The starting design was a 68-residue minibinder directed at dynein light chain from Digenea.

Target sequence: MLSSTEKSKRPTEKRAVIKNADMHSEVQEDAVQIAAYALERFHIEKDIAAHLKKEFDRKHGPTWHCVIGKNFGSYVTHETGNFIYFYLQDRAILLFKSG

Starting binder sequence: MTRKEKAKALIEAAKEEAGKNGSVAAFIDSDGNLHAVLLIPVSDDPEAEDIEYNVKHYRYDLDEEEEQ

Predicted complex (target, then binder):
Amino acid sequence: MLSSTEKSKRPTEKRAVIKNADMHSEVQEDAVQIAAYALERFHIEKDIAAHLKKEFDRKHGPTWHCVIGKNFGSYVTHETGNFIYFYLQDRAILLFKSG
Amino acid sequence: MTRKEKAKALIEAAKEEAGKNGSVAAFIDSDGNLHAVLLIPVSDDPEAEDIEYNVKHYRYDLDEEEEQ
């Protein structure tokens, strides 16, 4: 019986909304999934952004940039097909490749 | 059940929960815990302006709890 595995923690649940993307759908999903893990693993927005950027550099090639906050304006240039702006719970997350 | 078999069963259960329109990212961290992050679409409406997911994150200890 897998009772200990079945009794492991209730999942954490969040809502994600993709507001603007120039990115393949499977990569958009990767961004949301890595961000969700990072929000649970880290508490400081800088560390969350660093994890997401580093994972994307590793998986999808350099150079990615990530901004996380509750309220910010932005204006960036990105490589075609490598831009996503999404909400995860109460955080806005900007992730894009430039350079 | 081996750790590999346990992990496989949990990942398949996560895929089933996410459904054919959802997705699952799964990996084992350095502490031996299995993570599964599910994206479950809120709507299949092609006219929806935003893509929206319910995001579920499961963490399972593959090692410690089965022995004790």
């Amino acid at each position: 019986m897998l009772s200990s595995t079945e009794k492991s923690k209730r999942p954490t649940e969040k809502r994600a909304v993709i507001k603007n993307a120039d990115m393949h759908s499977e990569v958009q999903e990767d961004a949301v999934q890595i961000a969700a893990y990072a929000l649970e693993r880290f508490h400081i927005e800088k560390d969350i952004a660093a994890h997401l950027k580093k994972e994307f550099d590793r998986k999808h090639g350099p150079t990615w940039h990530c901004v996380i906050g509750k309220n910010f304006g932005s204006y960036v240039t990105h490589e075609t097909g490598n831009f996503i702006y999404f909400y995860l719970q109460d955080r806005a997350i900007l992730l894009f490749k430039s350079g | 059940m081996t750790r590999k078999e346990k992990a496989k069963a949990l990942i398949e259960a996560a895929k089933e929960e996410a459904g054919k329109n959802g997705s699952v990212a799964a990996f084992i961290d350095s502490d031996g815990n299995l993570h599964a992050v599910l994206l479950i679409p809120v709507s299949d409406d092609p006219e929806a302006e935003d893509i929206e997911y319910n995001v579920k994150h499961y963490r399972y200890d593959l090692d410690e709890e089965e022995e004790q």

All structures and binding effects described here were computed, and none was measured. The binder's third strand paired with the target backbone between Thr12 and Ile18, while its first two strands covered the target helix bearing Glu29, Gln33 and Tyr37. Each step mutated the parent sequence, the best design up to that point, which was retained unless stated otherwise. Below, mutated residues belong to the binder and their contact partners to the target.

## Step 1

Glu52Asp, Tyr58Gln and Glu65Asp were introduced together. Glu52 had paired with target Arg15 and touched Val17, Tyr58 had rested on Pro11, and Glu65 had no stable partner. The mutations loosened predicted binding. Asp52 kept the salt bridge but left Val17, and Gln58 shifted to Ser8, suggesting a cost from reduced nonpolar contact.

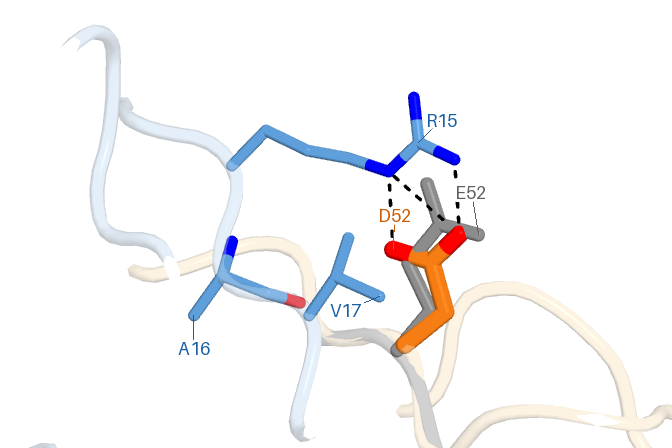
Glu52Asp beside target Arg15 and Val17, with the old side chain gray, the new one orange and target residues blue. Dashes in these pictures mark polar contacts in a single prediction; some don't hold up in repeat predictions, and the text doesn't count them.

## Step 2

Lys6Arg, Asn54Asp and His57Thr replaced residues that had, respectively, grazed target Leu2, hydrogen-bonded to Arg15, and contacted Thr12, Tyr37 and Glu40. The prediction was a gain in affinity, and this variant became the parent sequence. Asp54 formed a salt bridge with Arg15, a plausible contributor. The smaller Thr57 released target Tyr37, which gained binder Asp29 as a neighbor, while binder Phe27 reached target Gln33 and Ile34. Arg6 had no consistent partner.

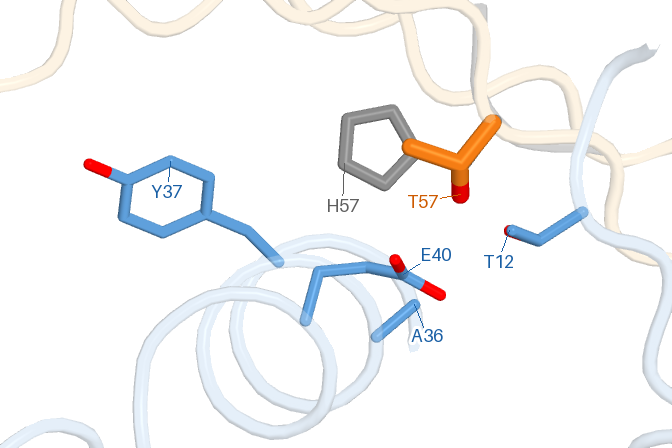
His57Thr with target Thr12, Tyr37 and Glu40.

## Step 3

Ser23Thr, Tyr58Met and Glu64Arg were combined. Ser23 had hydrogen-bonded to target Glu29 and Gln33, Tyr58 had covered Pro11, and Glu64 had been free. Computed affinity decreased. Thr23 lost the Glu29 bond and Met58 only skimmed Pro11, either of which could have contributed.

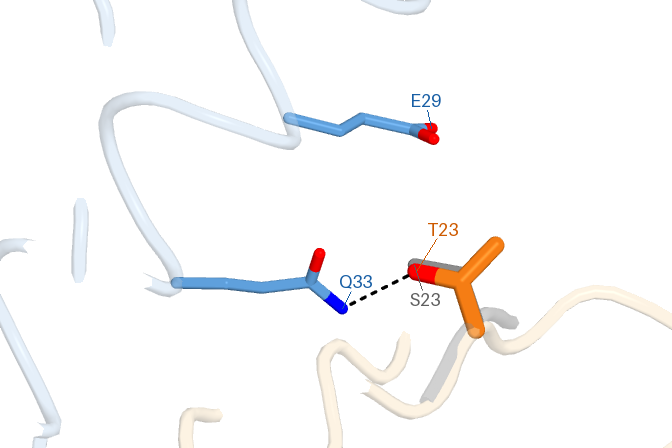
Ser23Thr with target Glu29 and Gln33.

## Step 4

This step tested His35Gln, Glu52Tyr and Glu67Arg. His35 had lain against target Tyr37, Glu52 had engaged Arg15 and Val17, and Glu67 had no partner. For predicted binding, the set was detrimental. Gln35 and Tyr52 still touched Tyr37 and Val17, but the likely costs were the lost salt bridge at 52 and the loss of binder Ser30's hydrogen bond to target Arg41.

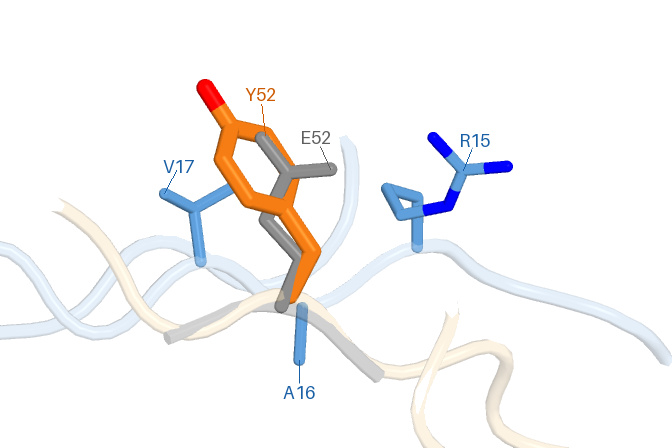
Glu52Tyr with target Arg15 and Val17.

## Step 5

Ser30Glu, Asp54Tyr and Tyr58Met altered the partners of target Arg41, Arg15 and Pro11, respectively. Engineered into the parent sequence, they greatly loosened modelled binding. Met58 still met Pro11, but Glu30 found no partner and Tyr54 leaned on Arg15 without complementing its charge. Binder Thr57 also lost its backbone bond to target Thr12, suggesting frayed strand pairing.

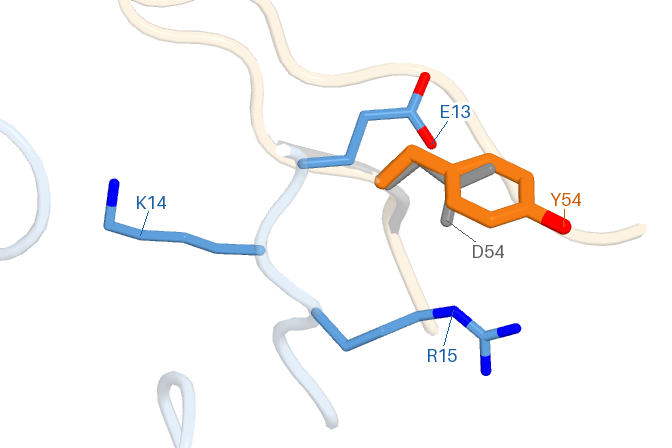
Asp54Tyr with target Glu13, Lys14 and Arg15.

## Step 6

Leu39Lys, Asp50Asn and Tyr53Val were made together. Leu39 had sat against target Glu29, Val32 and Gln33, Asp50 had engaged Val17 and Lys19, and Tyr53 had hydrogen-bonded to Ala16 and Glu29. The predicted result was a large loss in affinity. Lys39 left Val32, Asn50 lost the Lys19 salt bridge, and Val53 stayed with Ala16 but lost Glu29. Lost hydrophobic contact and charge pairing probably both mattered.

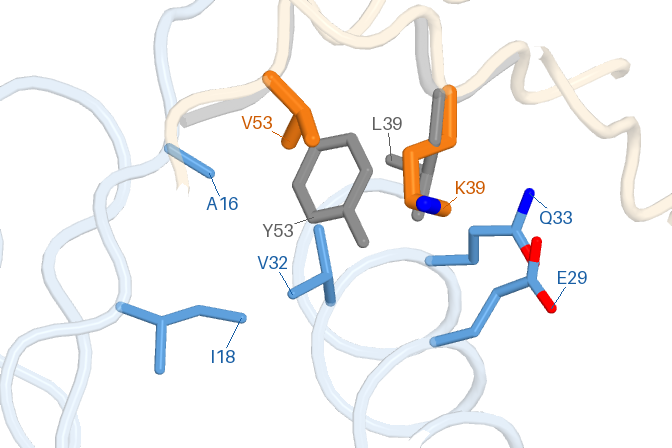
Tyr53Val and Leu39Lys with target Ala16, Glu29, Val32 and Gln33.

## Step 7

The mutations were Tyr58Arg, Arg59Gln and Glu67Gly. Tyr58 had rested on target Pro11, Arg59 had brushed Lys9, and Glu67 had been free. Predicted affinity fell relative to the parent sequence. Arg58 added contacts with Thr5 and Ser8, and Gln59 hydrogen-bonded to Ser8 and Lys9. However, binder Phe27 and Asp29 lost contacts with the target helix, which may have outweighed these additions.

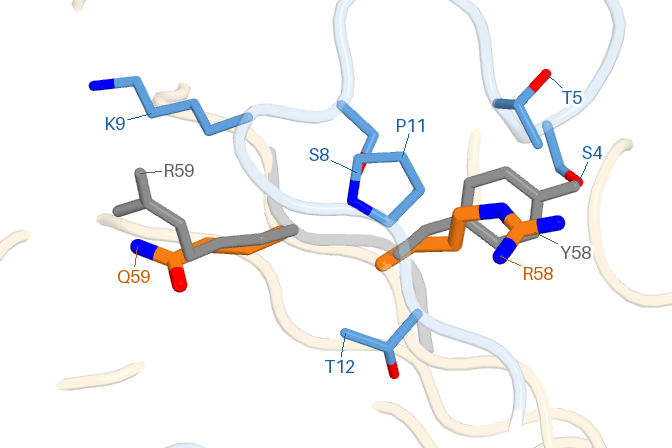
Tyr58Arg and Arg59Gln with target Thr5, Ser8, Lys9 and Pro11.

## Step 8

Ser23Asp, Phe27Leu and Glu52Gln changed residues bound, respectively, to target Glu29 and Gln33; to Gln33, Ile34 and Tyr37; and to Arg15 and Val17. The combination was computed to be detrimental to binding. Asp23 placed like charge beside Glu29, Leu27 reached only Tyr37, and Gln52 reduced a salt bridge to a hydrogen bond. Each was a plausible penalty.

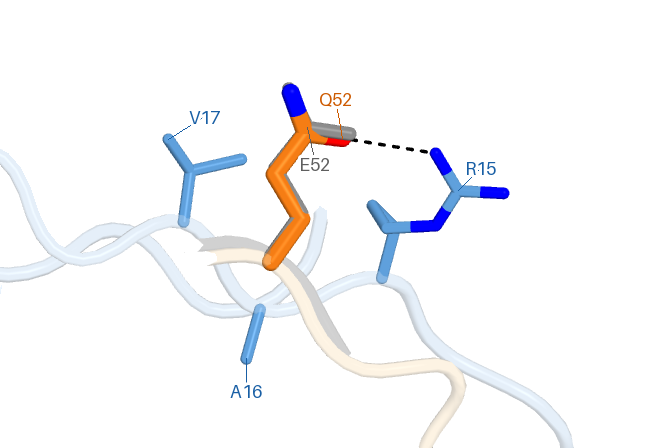
Glu52Gln with target Arg15 and Val17.

## Step 9

His35Glu, Val37Ile and Asp54Glu replaced partners of target Tyr37, Gln33 and Arg15, respectively. They weakened predicted binding. Glu35 remained on Tyr37, and Ile37 added contacts with Ala36 and Tyr37. The longer Glu54 lost Arg15 and approached the like-charged Glu13, suggesting that reach mattered here as well as charge.

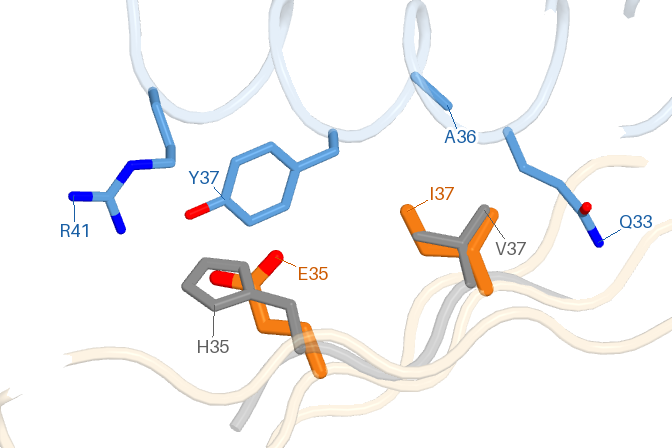
Val37Ile and His35Glu with target Gln33, Ala36 and Tyr37.

## Step 10

Asp54Pro, Glu66Val and Glu67Tyr were combined. Asp54 had paired with target Arg15, Glu66 had lain near Glu6, and Glu67 had no partner. The model indicated a large loss in affinity. Val66 and Tyr67 made no lasting contacts, and Pro54 only grazed Lys14. Proline removed the salt bridge and suits a strand's middle poorly, making it the likeliest cause.

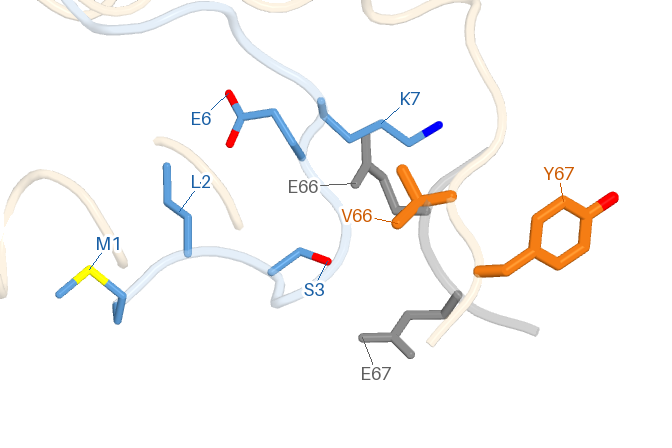
Glu66Val and Glu67Tyr near target Leu2 and Glu6.

## Step 11

This step introduced Ala9Leu, Ala25Gly and Asp50Glu. Ala9 had no partner, Ala25 had touched target Gln33, and Asp50 had contacted Val17 and formed a salt bridge with Lys19. Predicted affinity increased, and the variant became the parent sequence. Glu50 kept the same partners, Gly25 largely withdrew from Gln33, and Leu9 stayed clear. Binder Val37 lost its hydrogen bond to Gln33 but reached target Tyr37, and binder Tyr53 settled against target Ala16. The contacts did not clearly explain the gain.

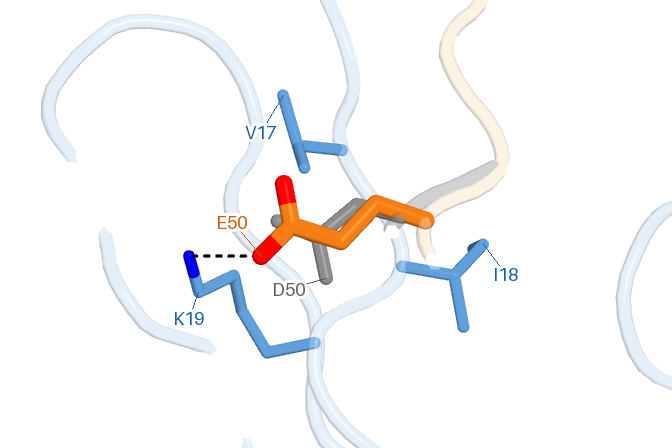
Asp50Glu with target Val17, Ile18 and Lys19.

## Step 12

Lys4Ile, Ile28Leu and Ile51Pro were tested. Lys4 had been free, Ile28 had skimmed target Tyr37, and Ile51 had met Ile18 through backbone and side chain. For predicted binding, the set was roughly neutral. Pro51 kept both interactions, probably because the strand's end tolerated proline and the hydrogen bond used its carbonyl.

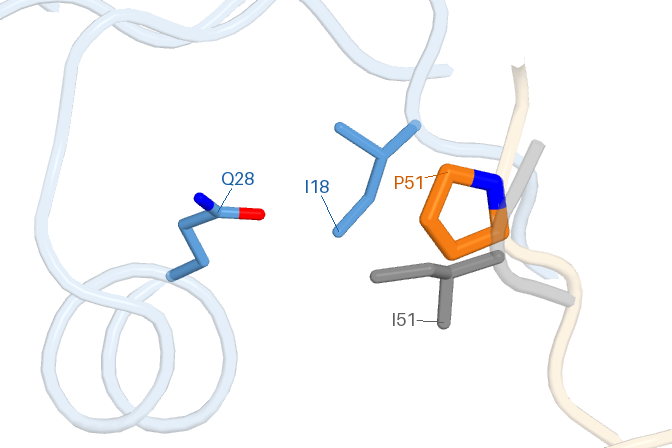
Ile51Pro with target Ile18 and Gln28.

## Step 13

Of the residues changed by Lys20Pro, Ser30Glu and Ala36Leu, only Ser30 had a partner, target Arg41. The mutations essentially preserved modelled binding. Glu30 and binder Asp29 both formed salt bridges with Arg41, perhaps too exposed to solvent to add much.

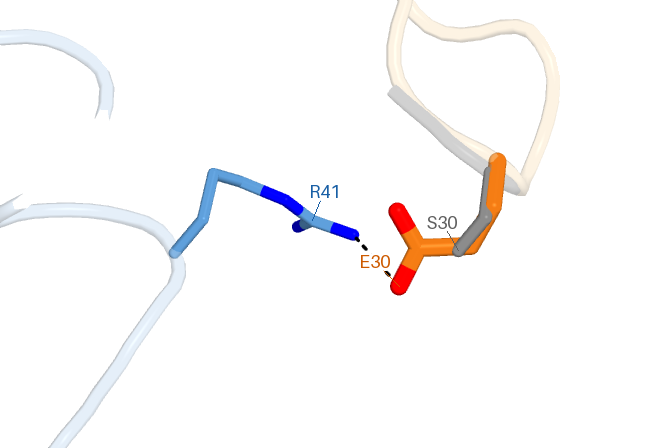
Ser30Glu with target Arg41.

## Step 14

Val24Met, Val37Ile and Tyr58His were combined. Val24 had brushed target Gln33, Val37 had touched Gln33 and Tyr37, and Tyr58 had covered Pro11. The prediction was a loss in affinity. Ile37 again reached Ala36, but His58 left Pro11 and binder Ser23 lost its bond to target Glu29, the more apparent costs.

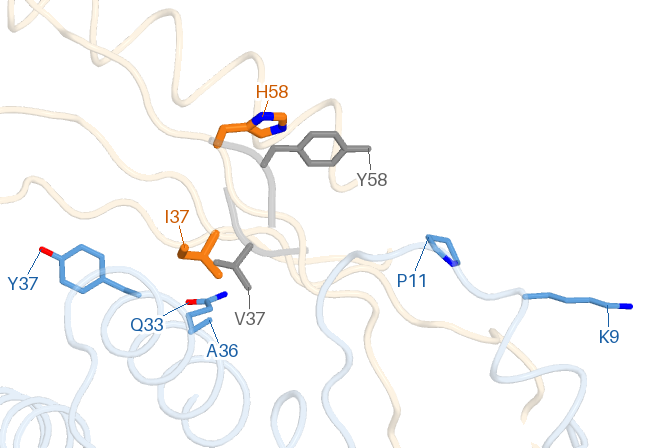
Val37Ile and Tyr58His with target Pro11, Gln33, Ala36 and Tyr37.

## Step 15

Leu10Gln, Val55Ile and Lys56Arg replaced residues that had contacted target Leu2, Lys14, and Pro11 and Glu13, respectively. Computed affinity about matched that of the parent sequence. Gln10 left Leu2 and Arg56 left Glu13, while Ile55 kept its backbone pairing and reached Ala36. Small gains and losses may have cancelled.

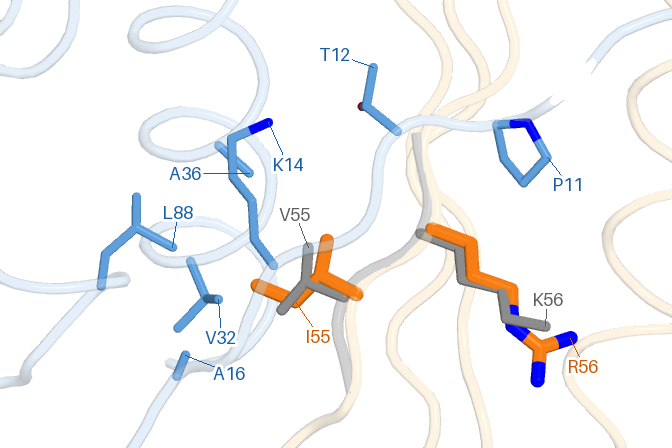
Val55Ile and Lys56Arg with target Pro11, Lys14 and Ala36.

## Step 16

Ser30Glu and Ile51Pro, at the contacts with target Arg41 and Ile18, were joined by Glu67Asn at a free position. The expected effect on binding was neutral. Glu30 again paired with Arg41, and Pro51 held Ile18. This repeated tolerance of Glu30 suggested that the loss in step 5 arose mainly from the other mutations.

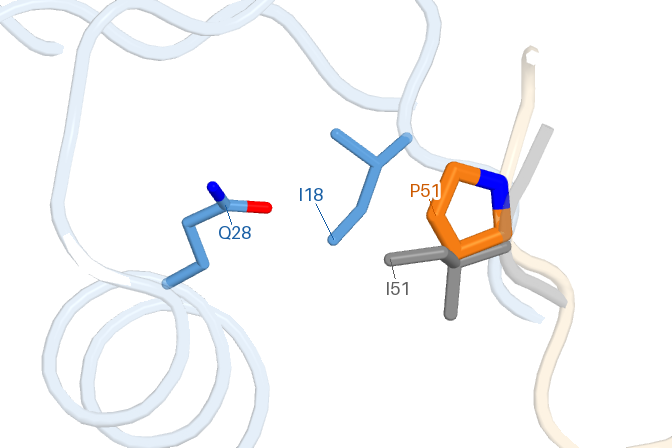
Ile51Pro with target Ile18 and Gln28.

## Step 17

Phe27Leu, Ile28Val and Glu52Met were introduced. Phe27 had spanned target Gln33, Ile34 and Tyr37, Ile28 had grazed Tyr37, and Glu52 in this parent sequence had touched only Val17. The mutations loosened predicted binding. Met52 kept Val17, but Val28 lost contact and Leu27 again reached only Tyr37, suggesting that the larger aromatic ring covered the helix better.

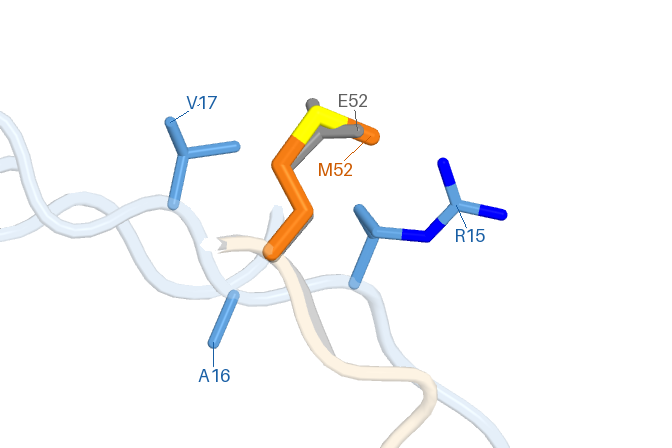
Glu52Met with target Arg15 and Val17.

## Step 18

The mutations were Leu9Met, Asp29Lys and His35Ala. Leu9 had no partner, whereas Asp29 and His35 had flanked target Tyr37. A loss in affinity was predicted. Both Tyr37 contacts persisted, and binder Arg59 gained a salt bridge with target Glu40, so the contacts left the result unexplained. Alanine's smaller surface, or lysine near target Arg41, may have contributed.

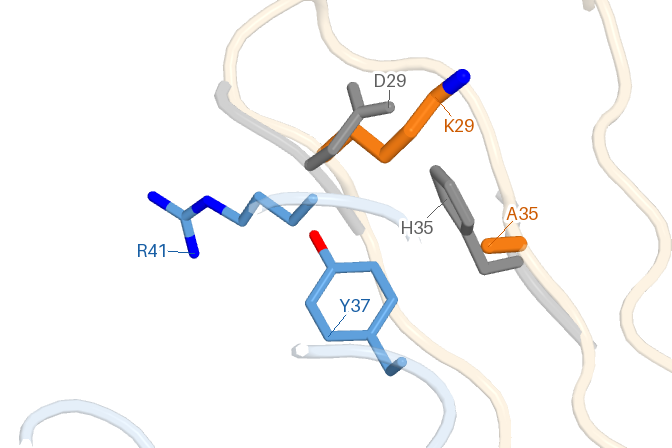
Asp29Lys and His35Ala with target Tyr37 and Arg41.

## Step 19

Val37Ser, Val55Ala and Lys56Val were combined. Val37 had touched target Gln33 and Tyr37, Val55 had lain along Lys14, and Lys56 had contacted Pro11 and Glu13. Predicted affinity decreased sharply. Ser37 hydrogen-bonded to Gln33 but left Tyr37, Ala55 kept only its backbone bond, and Val56 lost Pro11. Binder Phe27 also left target Gln33 and Ile34. The smaller side chains probably underfilled the interface.

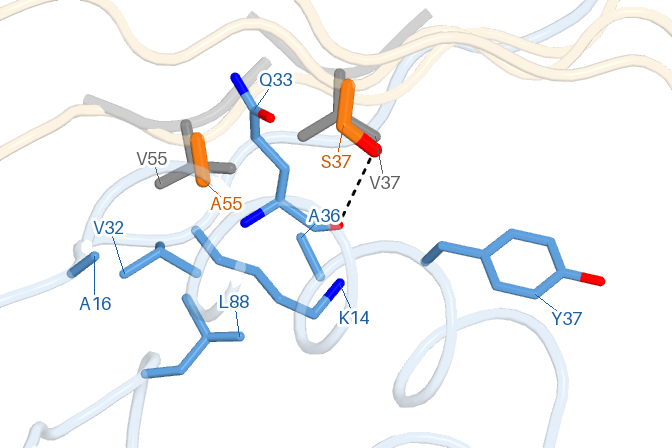
Val55Ala and Val37Ser with target Lys14, Gln33 and Tyr37.

## Final design and target preferences

The best design overall came from step 11 and carried Lys6Arg, Ala9Leu, Ala25Gly, Asn54Asp, His57Thr and Asp50Glu. It was predicted to bind better than the starting design, with a confidently modelled interface.

Final binder sequence: MTRKERAKLLIEAAKEEAGKNGSVGAFIDSDGNLHAVLLIPVSDDPEAEEIEYDVKTYRYDLDEEEEQ

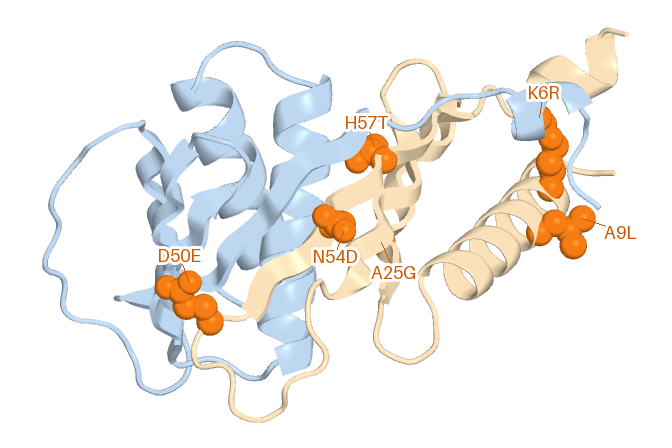
The final complex, with the target pale blue, the binder pale orange and side chains differing from the start as orange spheres.

Because mutations were tested in groups, individual preferences remained inferences. The predictions favored a binder strand paired with target Thr12 to Ile18 through positions 51, 53, 55 and 57. Along it, they favored aspartate at 54 for target Arg15, glutamate at 52 beside Val17, an acid at 50 for Lys19, valine or isoleucine at 55, and tyrosine at 58 over Pro11. Against the target helix, they favored binder Phe27, Val37 and Leu39 for hydrophobic cover, His35 beside Tyr37, and the small hydroxyl of Ser23 for Glu29 and Gln33.

Binder Pro51 and Glu30 were tolerated without predicted benefit. The predictions argued against acids close to target Glu13 or Glu29, proline in the middle of the paired strand, lysine at binder position 39, and smaller side chains at binder positions 27, 37 and 55.